The target is flavin reductase, with this sequence: MHELDSRQVNEADFRAVMGSVCGPVAVVTAMEGDAARGTTVSAFCSLSLRPPLVMVALDLSSRLLAHIRRSQRCGVNILGSHQVDLARAFATKADEKFAGVAWRSAQGVPRLDGAAGWLACDLDALVPCGDHAIVVGAVTDAHSADAEPLAYVRQSFGVLAPPA

The starting binder is a nanobody, numbered sequentially along its chain: QVQLVESGGGLVQPGGSLRLSCAASGFKLKFLDMGWFRQDPGKEREFVAALFWADGSTAYADSVKGRFTISRDNAKNTLYLQMNNPKPEDTAVYYCARSPNFYKSVSAEEYDYWGQGTQVTVSS

Predicted structure:
């Protein structure tokens, strides 16, 4: 039996470990013509300061990924703790996610009102990795608000508490 | 402001060669699947060749395999079709097109933007 066969990871164990990662909750957005599109992600992080780059992982079959490939721009909306309902709404596969959502166009991408953070990005790189693509965004606009960021860990939404 | 502009068409002798170019502007073609199609008057557009984003693989219609080669130059943002040993049956208007879709399509319906075309005529 080869060493590679013994190194296969049990999927349930992998998912259990990933449940312990405390992640951001962001809504990645793009325009399809005049229509706003978006999806909730937790696979988001900063990548570089010079130049300012961020990255997000999107499923290769994601409709949002196709919109980003077409427009080659995206928005990243870091949700605040008061926006759990938005996080849930944008995690669905519904066709009309923006119905009743307060948003505006900012630098050609949808910006959600009330978010704790905002980034507008040009697509800088797009790298296939397994069943996802890494979307690297070159940041063209940024805004930070005083709202408490929403966190996601162990399949639950929460906020960062001060250390004991 | 998305544009695809084909060039390099014209009259070519059987057994010769011709290179078509497709200059892209308003987007970077390296992030998309790219294809060449051709059309006779009154007929549907026919698939010729595709270059897929994810793995850089290519696909060709059976009628052109071994004779045509699709390639790109990302620095010039230009797609190419090298047409070696053309036959009279290759006479058509040739179009370049782009697809943002995941599944490596050779169907014209999956391509969302098209150039205006360039005429290739292979003398009989």
């Amino acid at each position: 039996m080869h060493e590679l066969d013994s190194r296969q990871v049990n999927e349930a164990d992998f998912r259990a470990v990933m449940g312990s990662v405390c992640g951001p909750v962001a809504v990645v957005t793009a325009m399809e013509g005049d229509a706003a599109r978006g999806t909730t992600v937790s696979a988001f992080c900063s990548l570089s300061l010079r130049p300012p780059l961020v990255m997000v992982a999107l499923d290769l079959s994601s409709r949002l990924l196709a919109h980003i490939r077409r427009s080659q721009r995206c928005g990243v909306n870091i949700l605040g703790s008061h926006q759990v309902d938005l996080a849930r709404a944008f995690a669905t596969k519904a066709d009309e996610k923006f119905a009743g959502v307060a948003w505006r166009s900012a630098q050609g991408v949808p910006r959600l009102d009330g978010a704790a953070g905002w980034l507008a990005c040009d697509l800088d790189a797009l790298v296939p990795c397994g069943d996802h693509a890494i979307v690297v965004g070159a940041v063209t606009d940024a805004h930070s608000a005083d709202a408490e960021p929403l966190a996601y860990v162990r399949q639950s939404f929460g906020v960062l508490a001060p250390p004991a | 402001q998305v544009q695809l502009v084909e060039s390099g068409g014209g009259l070519v002798q059987p057994g010769g060669s011709l290179r078509l170019s497709c200059a892209a502007s308003g987007f970077k073609l390296k992030f998309l699947d790219m294809g060449w199609f051709r059309q006779d008057p009154g007929k549907e557009r026919e698939f010729v060749a595709a270059l897929f984003w994810a793995d850089g693989s290519t696909a060709y219609a059976d009628s052109v395999k071994g004779r045509f080669t699709i390639s790109r130059d990302n620095a010039k943002n230009t797609l190419y079709l090298q047409m070696n040993n053309p036959k009279p049956e290759d006479t058509a208007v040739y179009y370049c097109a782009r697809s943002p879709n995941f599944y490596k399509s050779v169907s014209a319906e999956e391509y969302d933007y098209w150039g205006q075309g360039t005429q290739v005529t292979v003398s009989s």

All structures and binding effects described here are computed predictions, and none has been measured.

## Design 1: L32Q and P100S

After L32Q in CDR1 and P100S in CDR3, the binder is predicted to bind far more loosely than its parent, the starting nanobody. L32 rests against the target's R69, whereas glutamine hydrogen-bonds to that residue's backbone. P100 sits on A66 and R70 of the same target helix and makes a backbone hydrogen bond to R69, but serine only grazes R70. Binder F102 also shifts from target L60 to R63 and A66. The new polar contact probably cannot repay the lost packing, and the parent stays.

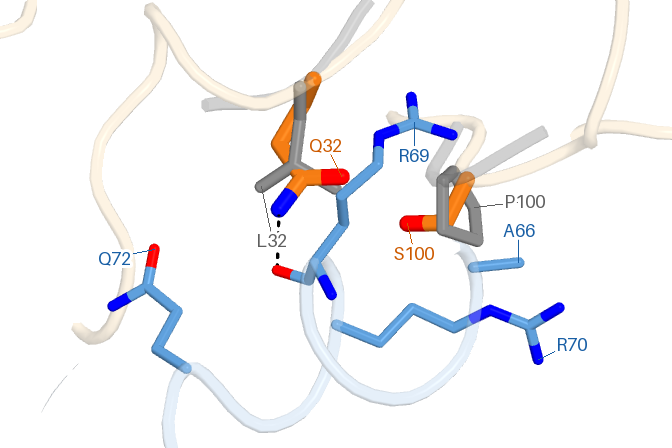
P100S and L32Q, with old side chains in gray, new ones in orange, and target A66, R69, R70 and Q72 in blue. Dashes in these pictures mark polar contacts in a single prediction; the description keeps to bonds found in a majority of the models.

## Design 2: F31L and P100V

Binding with F31L and P100V is predicted to worsen greatly. In the parent, F31 lies across target Q72 and the strand residues L123, A125 and L126, while its backbone hydrogen-bonds to R69. Both substitutions remain hydrophobic, so the loss may reflect shape: leucine lacks the broad aromatic face, and valine lacks proline's rigidity. No reliable bound structure emerges to confirm this.

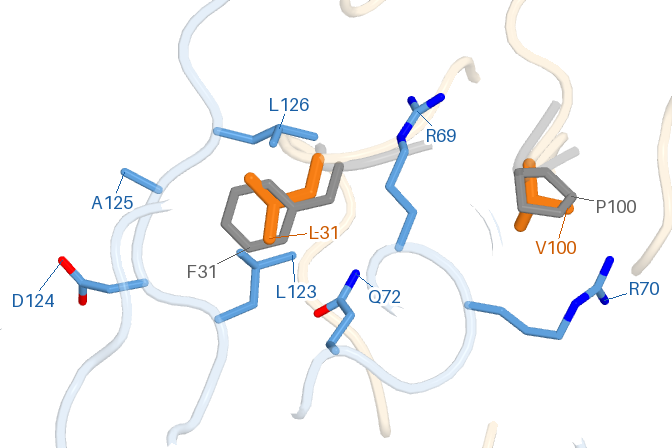
F31L and P100V beside target R69, R70, Q72 and L123 through L126.

## Design 3: L32D and R98K

For L32D with R98K, the predicted direction of binding is steeply downward, and the binder cannot be placed with confidence. Lysine preserves the positive charge that R98 holds near target R70. Aspartate might seem a natural partner for target R69, but L32 meets that arginine through packing, which a short, charged side chain may replace poorly.

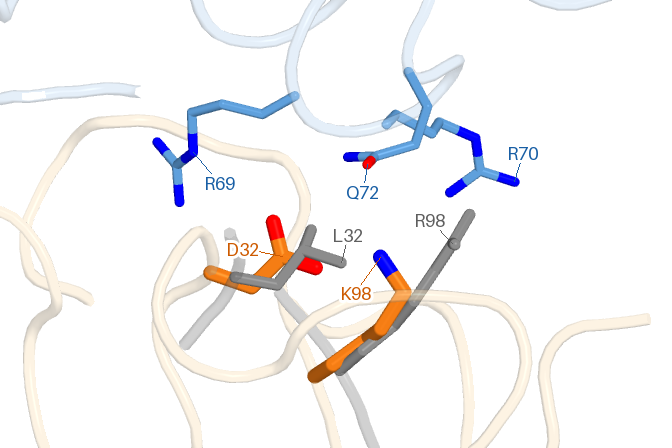
L32D and R98K near target R69, R70 and Q72.

## Design 4: F52W, Y103S and Y113R

After F52W in CDR2 and Y103S and Y113R in CDR3, the binder is expected to bind more tightly. None of these positions touches the target consistently, before or after. Elsewhere, binder A54 gains packing against target P128, and binder N101 loses its backbone hydrogen bond to target R69. The loops may settle differently, but the contacts do not explain the gain. All three substitutions pass into the new parent.

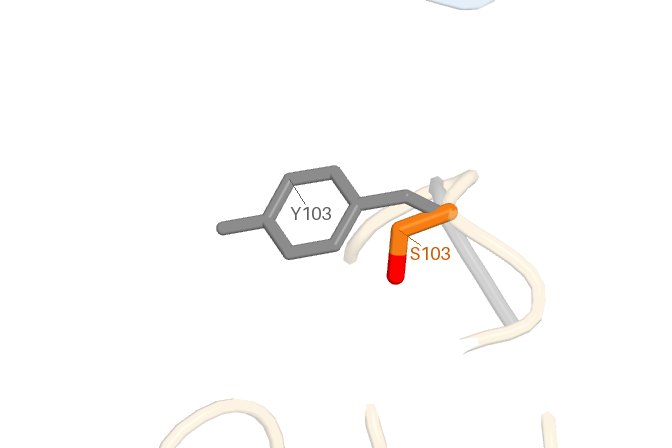
Y103S, with no target residue close enough to be drawn.

## Design 5: L32T, D33E and R98Y

Modelled binding with L32T, D33E and R98Y worsens sharply, leaving no trustworthy complex. The parent holds target R69 with both L32 packing and a D33 salt bridge. Threonine offers less nonpolar surface, and glutamate carries the charge farther out, so both contacts could suffer. A bulky tyrosine near target R70 may also contribute.

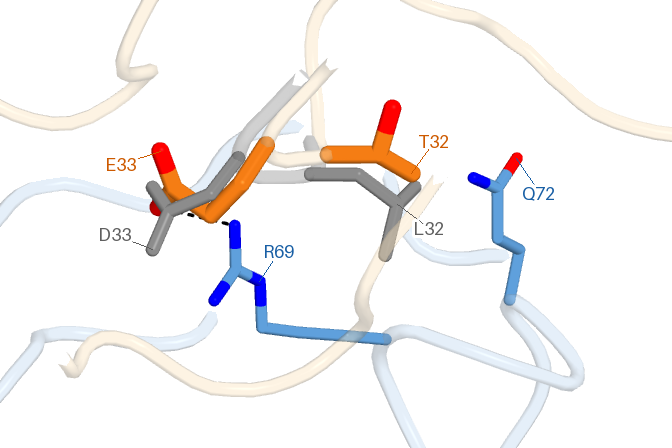
L32T and D33E next to target R69 and Q72.

## Design 6: F27R and F31S

F27R together with F31S sends predicted binding far downward. The parent's F27 only brushes target Q72, but F31 covers the strand patch around target L123, A125 and L126. The new binding arrangement is uncertain. Serine is probably too small and polar to cover that patch, and arginine adds positive charge near an already basic helix.

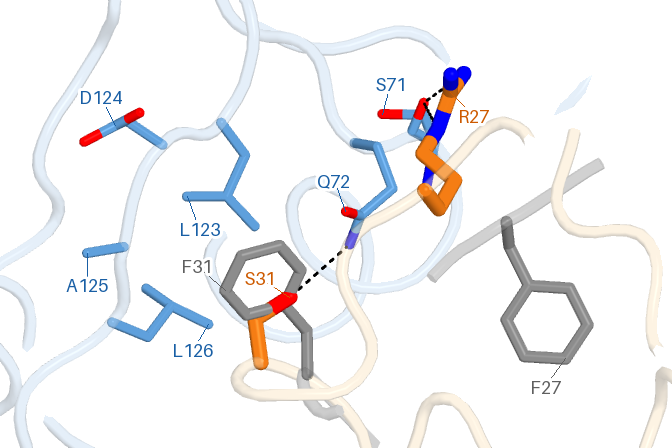
F31S and F27R with target S71, Q72 and L123 through L126.

## Design 7: F31E and L32K

After F31E and L32K, the binder is predicted to bind much more loosely, with no dependable placement on the target. Two neighboring hydrophobic residues become charged. Glutamate would have to shed water to lie on the target's nonpolar strand patch, and lysine would bring a like charge to target R69. Either could account for the loss.

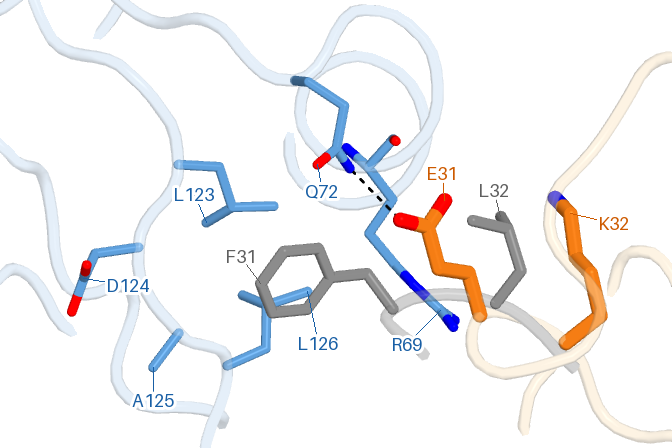
F31E and L32K alongside target R69, Q72 and L123 through L126.

## Design 8: W53S and P100I

Computed binding with W53S and P100I worsens greatly. In CDR2, W53 spans target L60, R69, L126 and P128, and serine replaces all that packing with a hydrogen bond to R69. Isoleucine still rests on target R70, but loses proline's contact with A66, and the backbone hydrogen bond moves from R69 to R70. Binder F102 gains contact with target R69, which apparently does not make up for these changes.

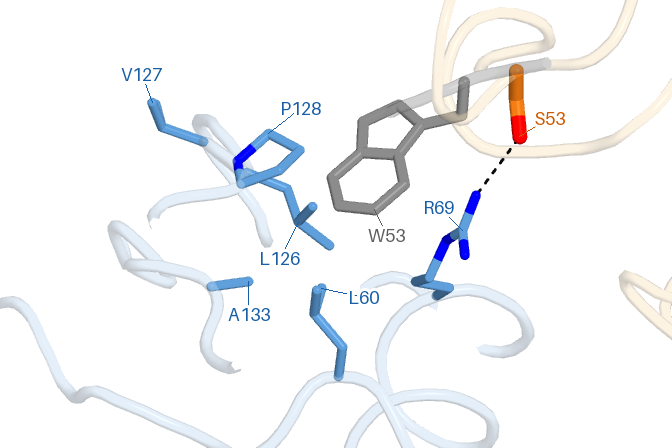
W53S among target L60, R69, L126, V127, P128 and A133.

## Design 9: F27W, L32F and S99N

For F27W, L32F and S99N, the expected direction is strongly downward. In the parent, L32 lies against target R69, while F27 and S99 make glancing contact with target Q72 and R69, respectively. Every substitution adds bulk, so crowding is plausible, although the modelled complex is too uncertain to show it.

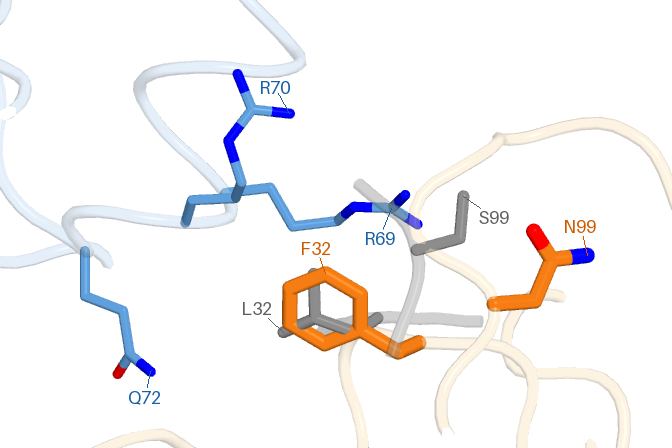
L32F and S99N near target R69, R70 and Q72.

## Design 10: R98Q and D112E

After R98Q and D112E, the binder is predicted to bind more tightly. Glutamine removes a positive charge from the vicinity of target R70 and makes no lasting contact itself. Glutamate keeps the salt bridge to R70 with a longer side chain, and binder R113 now hydrogen-bonds to the backbone of that same arginine. Less repulsion, better reach or both may explain the gain. This design becomes the parent.

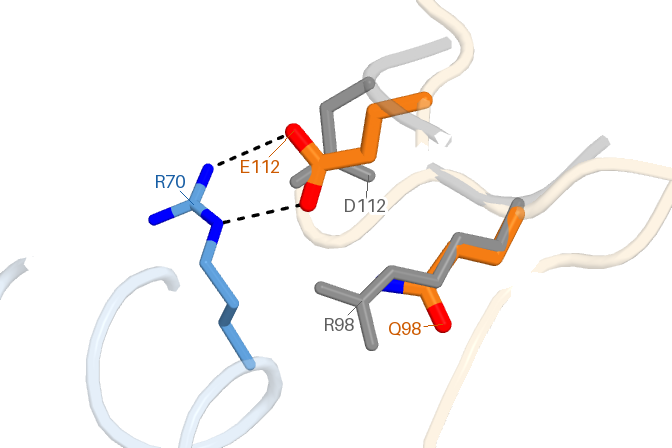
D112E and R98Q beside target R70.

## Design 11: W53S and R113Y

Binding with W53S and R113Y is expected to worsen severely. Serine again hydrogen-bonds to target R69, giving up tryptophan's broad packing and, in this parent, a hydrogen bond to the backbone of target L126. Tyrosine loses the R113 bond to the backbone of target R70. W53S has now accompanied a large loss in two settings, which suggests that the indole ring matters, though neither design tests it alone.

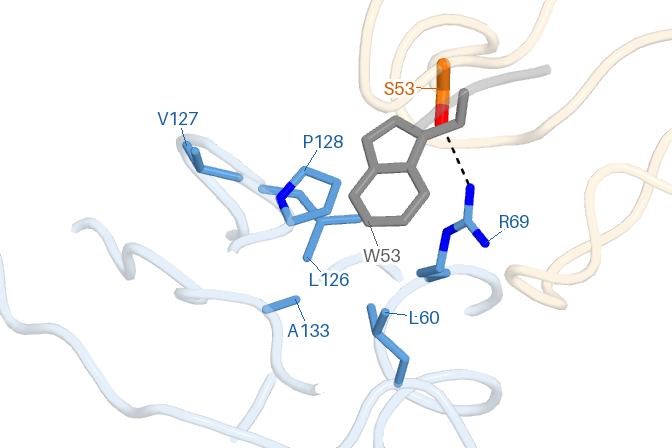
W53S facing target L60, R69, L126 through P128, and A133.

## Design 12: K28R, F31Y and E112D

With K28R, F31Y and E112D, predicted binding moves downward. R28 retains the backbone hydrogen bond to target Q72, and D112 retains the salt bridge to target R70. Y31 keeps most of phenylalanine's contacts, trading packing on target D124 for a hydrogen bond to its backbone. Such similar contacts offer no clear explanation, though partly burying a hydroxyl or shortening the acid could carry a cost.

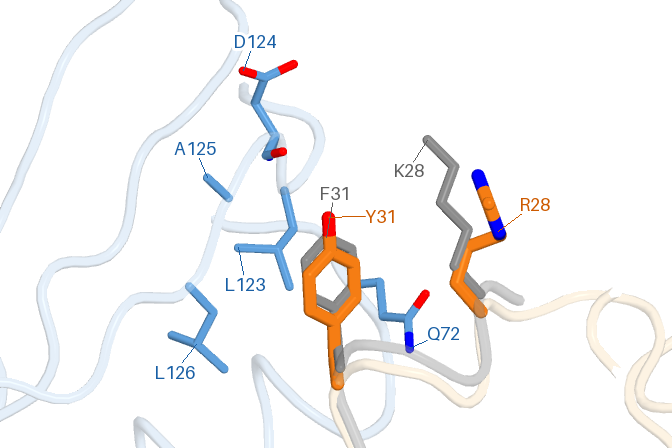
F31Y and K28R with target Q72 and L123 through L126.

## Design 13: F27Y and R113A

After F27Y and R113A, the binder is expected to bind more loosely. Y27 engages more than phenylalanine does, lying against target R70 and Q72 and hydrogen-bonding to the R70 backbone. Binder E112 also gains packing on R70. Alanine, however, gives up the bond from R113 to that backbone. The arginine may be worth more than these additions, and a larger set of contacts need not mean a better design.

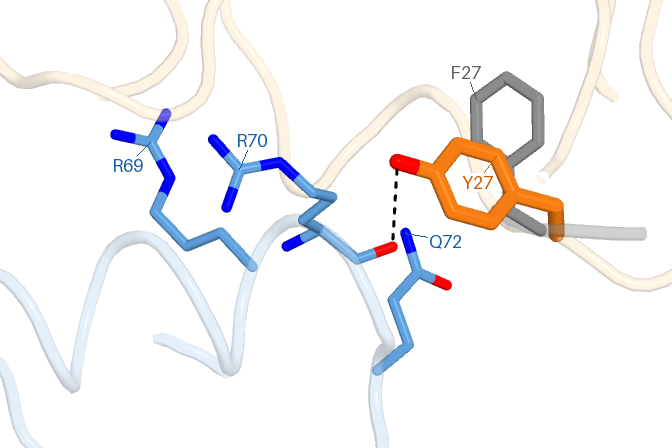
F27Y next to target R69, R70 and Q72.

## Design 14: L32W, W53Y and F102V

Predicted binding with L32W, W53Y and F102V worsens greatly, and no convincing complex forms. Tryptophan puts a much larger side chain where L32 meets target R69, while the other substitutions shrink both binder residues that touch target L60. Crowding in one place and gaps in another could together spoil the fit.

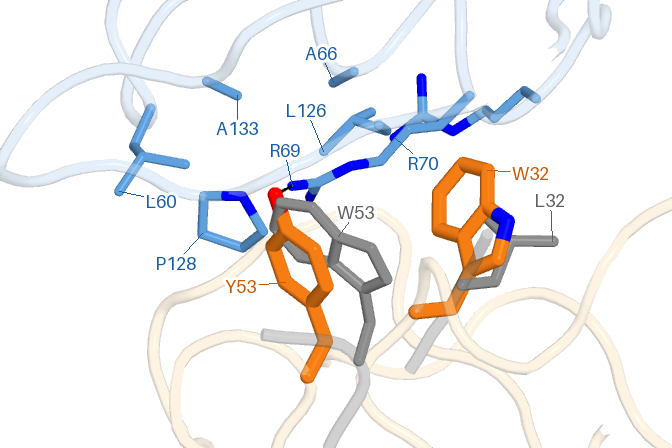
W53Y and L32W among target L60, A66, R69, R70, L126 and P128.

## Design 15: E112D and R113Y

For E112D and R113Y, which restore the starting residues at both positions, the computed direction of binding is downward. Aspartate still pairs with target R70, but tyrosine loses the hydrogen bond to its backbone. This supports the idea that E112 and R113 work well as a pair, holding the side chain and backbone of one target residue, without showing which matters more.

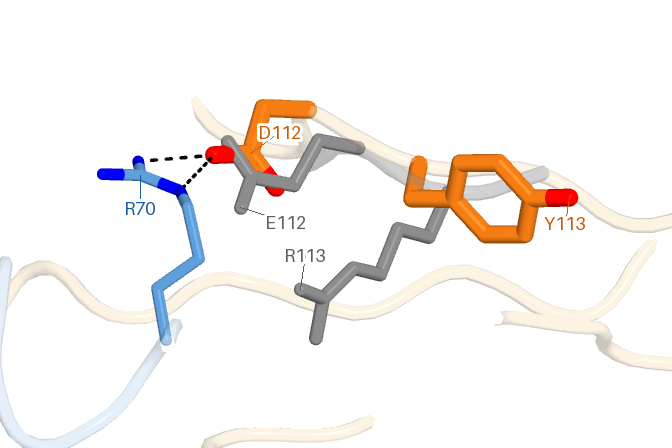
E112D and R113Y beside target R70.

## Design 16: F27W and E112R

After F27W and E112R, the binder is predicted to bind far more loosely, and its position on the target is unresolved. Reversing the charge at 112 would turn the salt bridge with target R70 into repulsion. That is a likely cause, but the larger ring near target Q72 may share the blame, since F27W also appears in design 9.

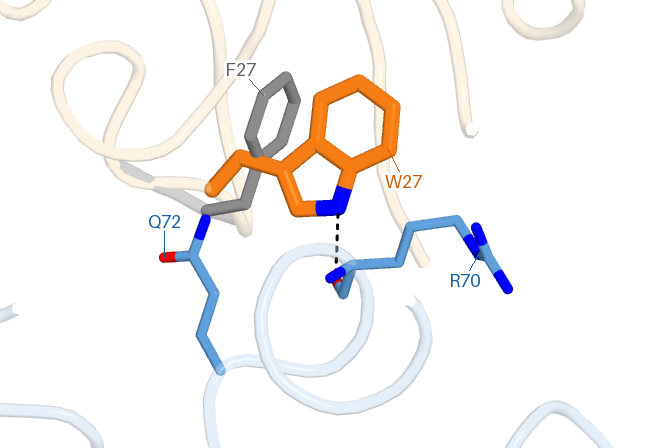
F27W near target R70 and Q72.

## Design 17: F102W and R113F

Modelled binding with F102W and R113F worsens sharply. Tryptophan keeps the contact with target L60, while F113 loses the hydrogen bond to the backbone of target R70. Designs 13 and 15 also remove R113 and suffer less, so excess bulk at 102 or phenylalanine itself at 113 may add a penalty. The contacts alone do not explain the size of the drop.

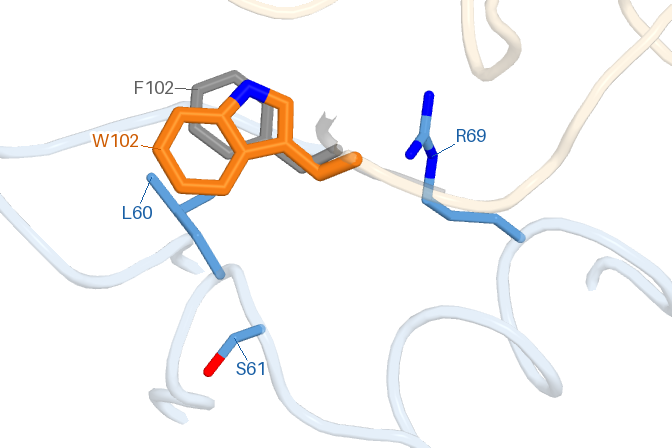
F102W with target L60, S61 and R69.

## Design 18: Q98T and F102Y

With Q98T and F102Y, predicted binding moves upward. Threonine, like glutamine, makes no persistent target contact, and tyrosine rests on target L60 as phenylalanine does. Binder P100 gains packing against target R69, while binder A54 loses its contact with target P128. A small adjustment of CDR3 may be responsible, but neither substitution can be credited separately. Both are kept.

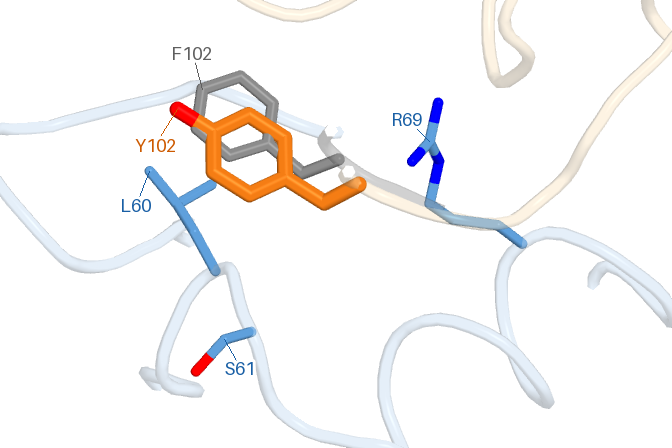
F102Y with target L60, S61 and R69.

## The resulting binder

Design 18 is the best overall and is predicted to bind far better than the starting nanobody. Relative to the start, it carries F52W, R98T, F102Y, Y103S, D112E and Y113R, accumulated through designs 4, 10 and 18.

Its sequence is: QVQLVESGGGLVQPGGSLRLSCAASGFKLKFLDMGWFRQDPGKEREFVAALWWADGSTAYADSVKGRFTISRDNAKNTLYLQMNNPKPEDTAVYYCATSPNYSKSVSAEEYERWGQGTQVTVSS

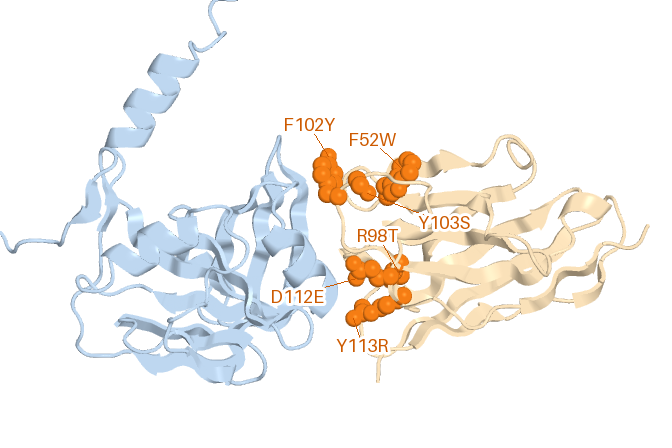
The whole final complex, with the target in pale blue, the binder in pale orange, and side chains that differ from the start as orange spheres.

## What this target wants

The predictions favor aromatic side chains over the target's nonpolar patches. Binder F31 covers the strand from L123 to L126, W53 bridges target L60, R69, L126 and P128, and Y102 adds a further ring against L60.

They also favor holding the target's helical arginines in several ways at once. Target R69 receives packing from binder L32 and P100, a salt bridge from D33, and backbone hydrogen bonds from F31 and P100. Target R70 is best served by an acid at binder position 112, preferably glutamate, with arginine at 113 reaching its backbone and a neutral residue at 98. Binder K28 contributes a backbone hydrogen bond to target Q72.

The predictions disfavor small or charged replacements for F31, shrinking W53, polar or bulkier residues at 32, replacing P100, a positive charge at 112, and removing R113. Because every design combines substitutions, these preferences are inferred from patterns across designs. The recurring one is that designs which trade established packing for a new hydrogen bond are predicted to bind less well.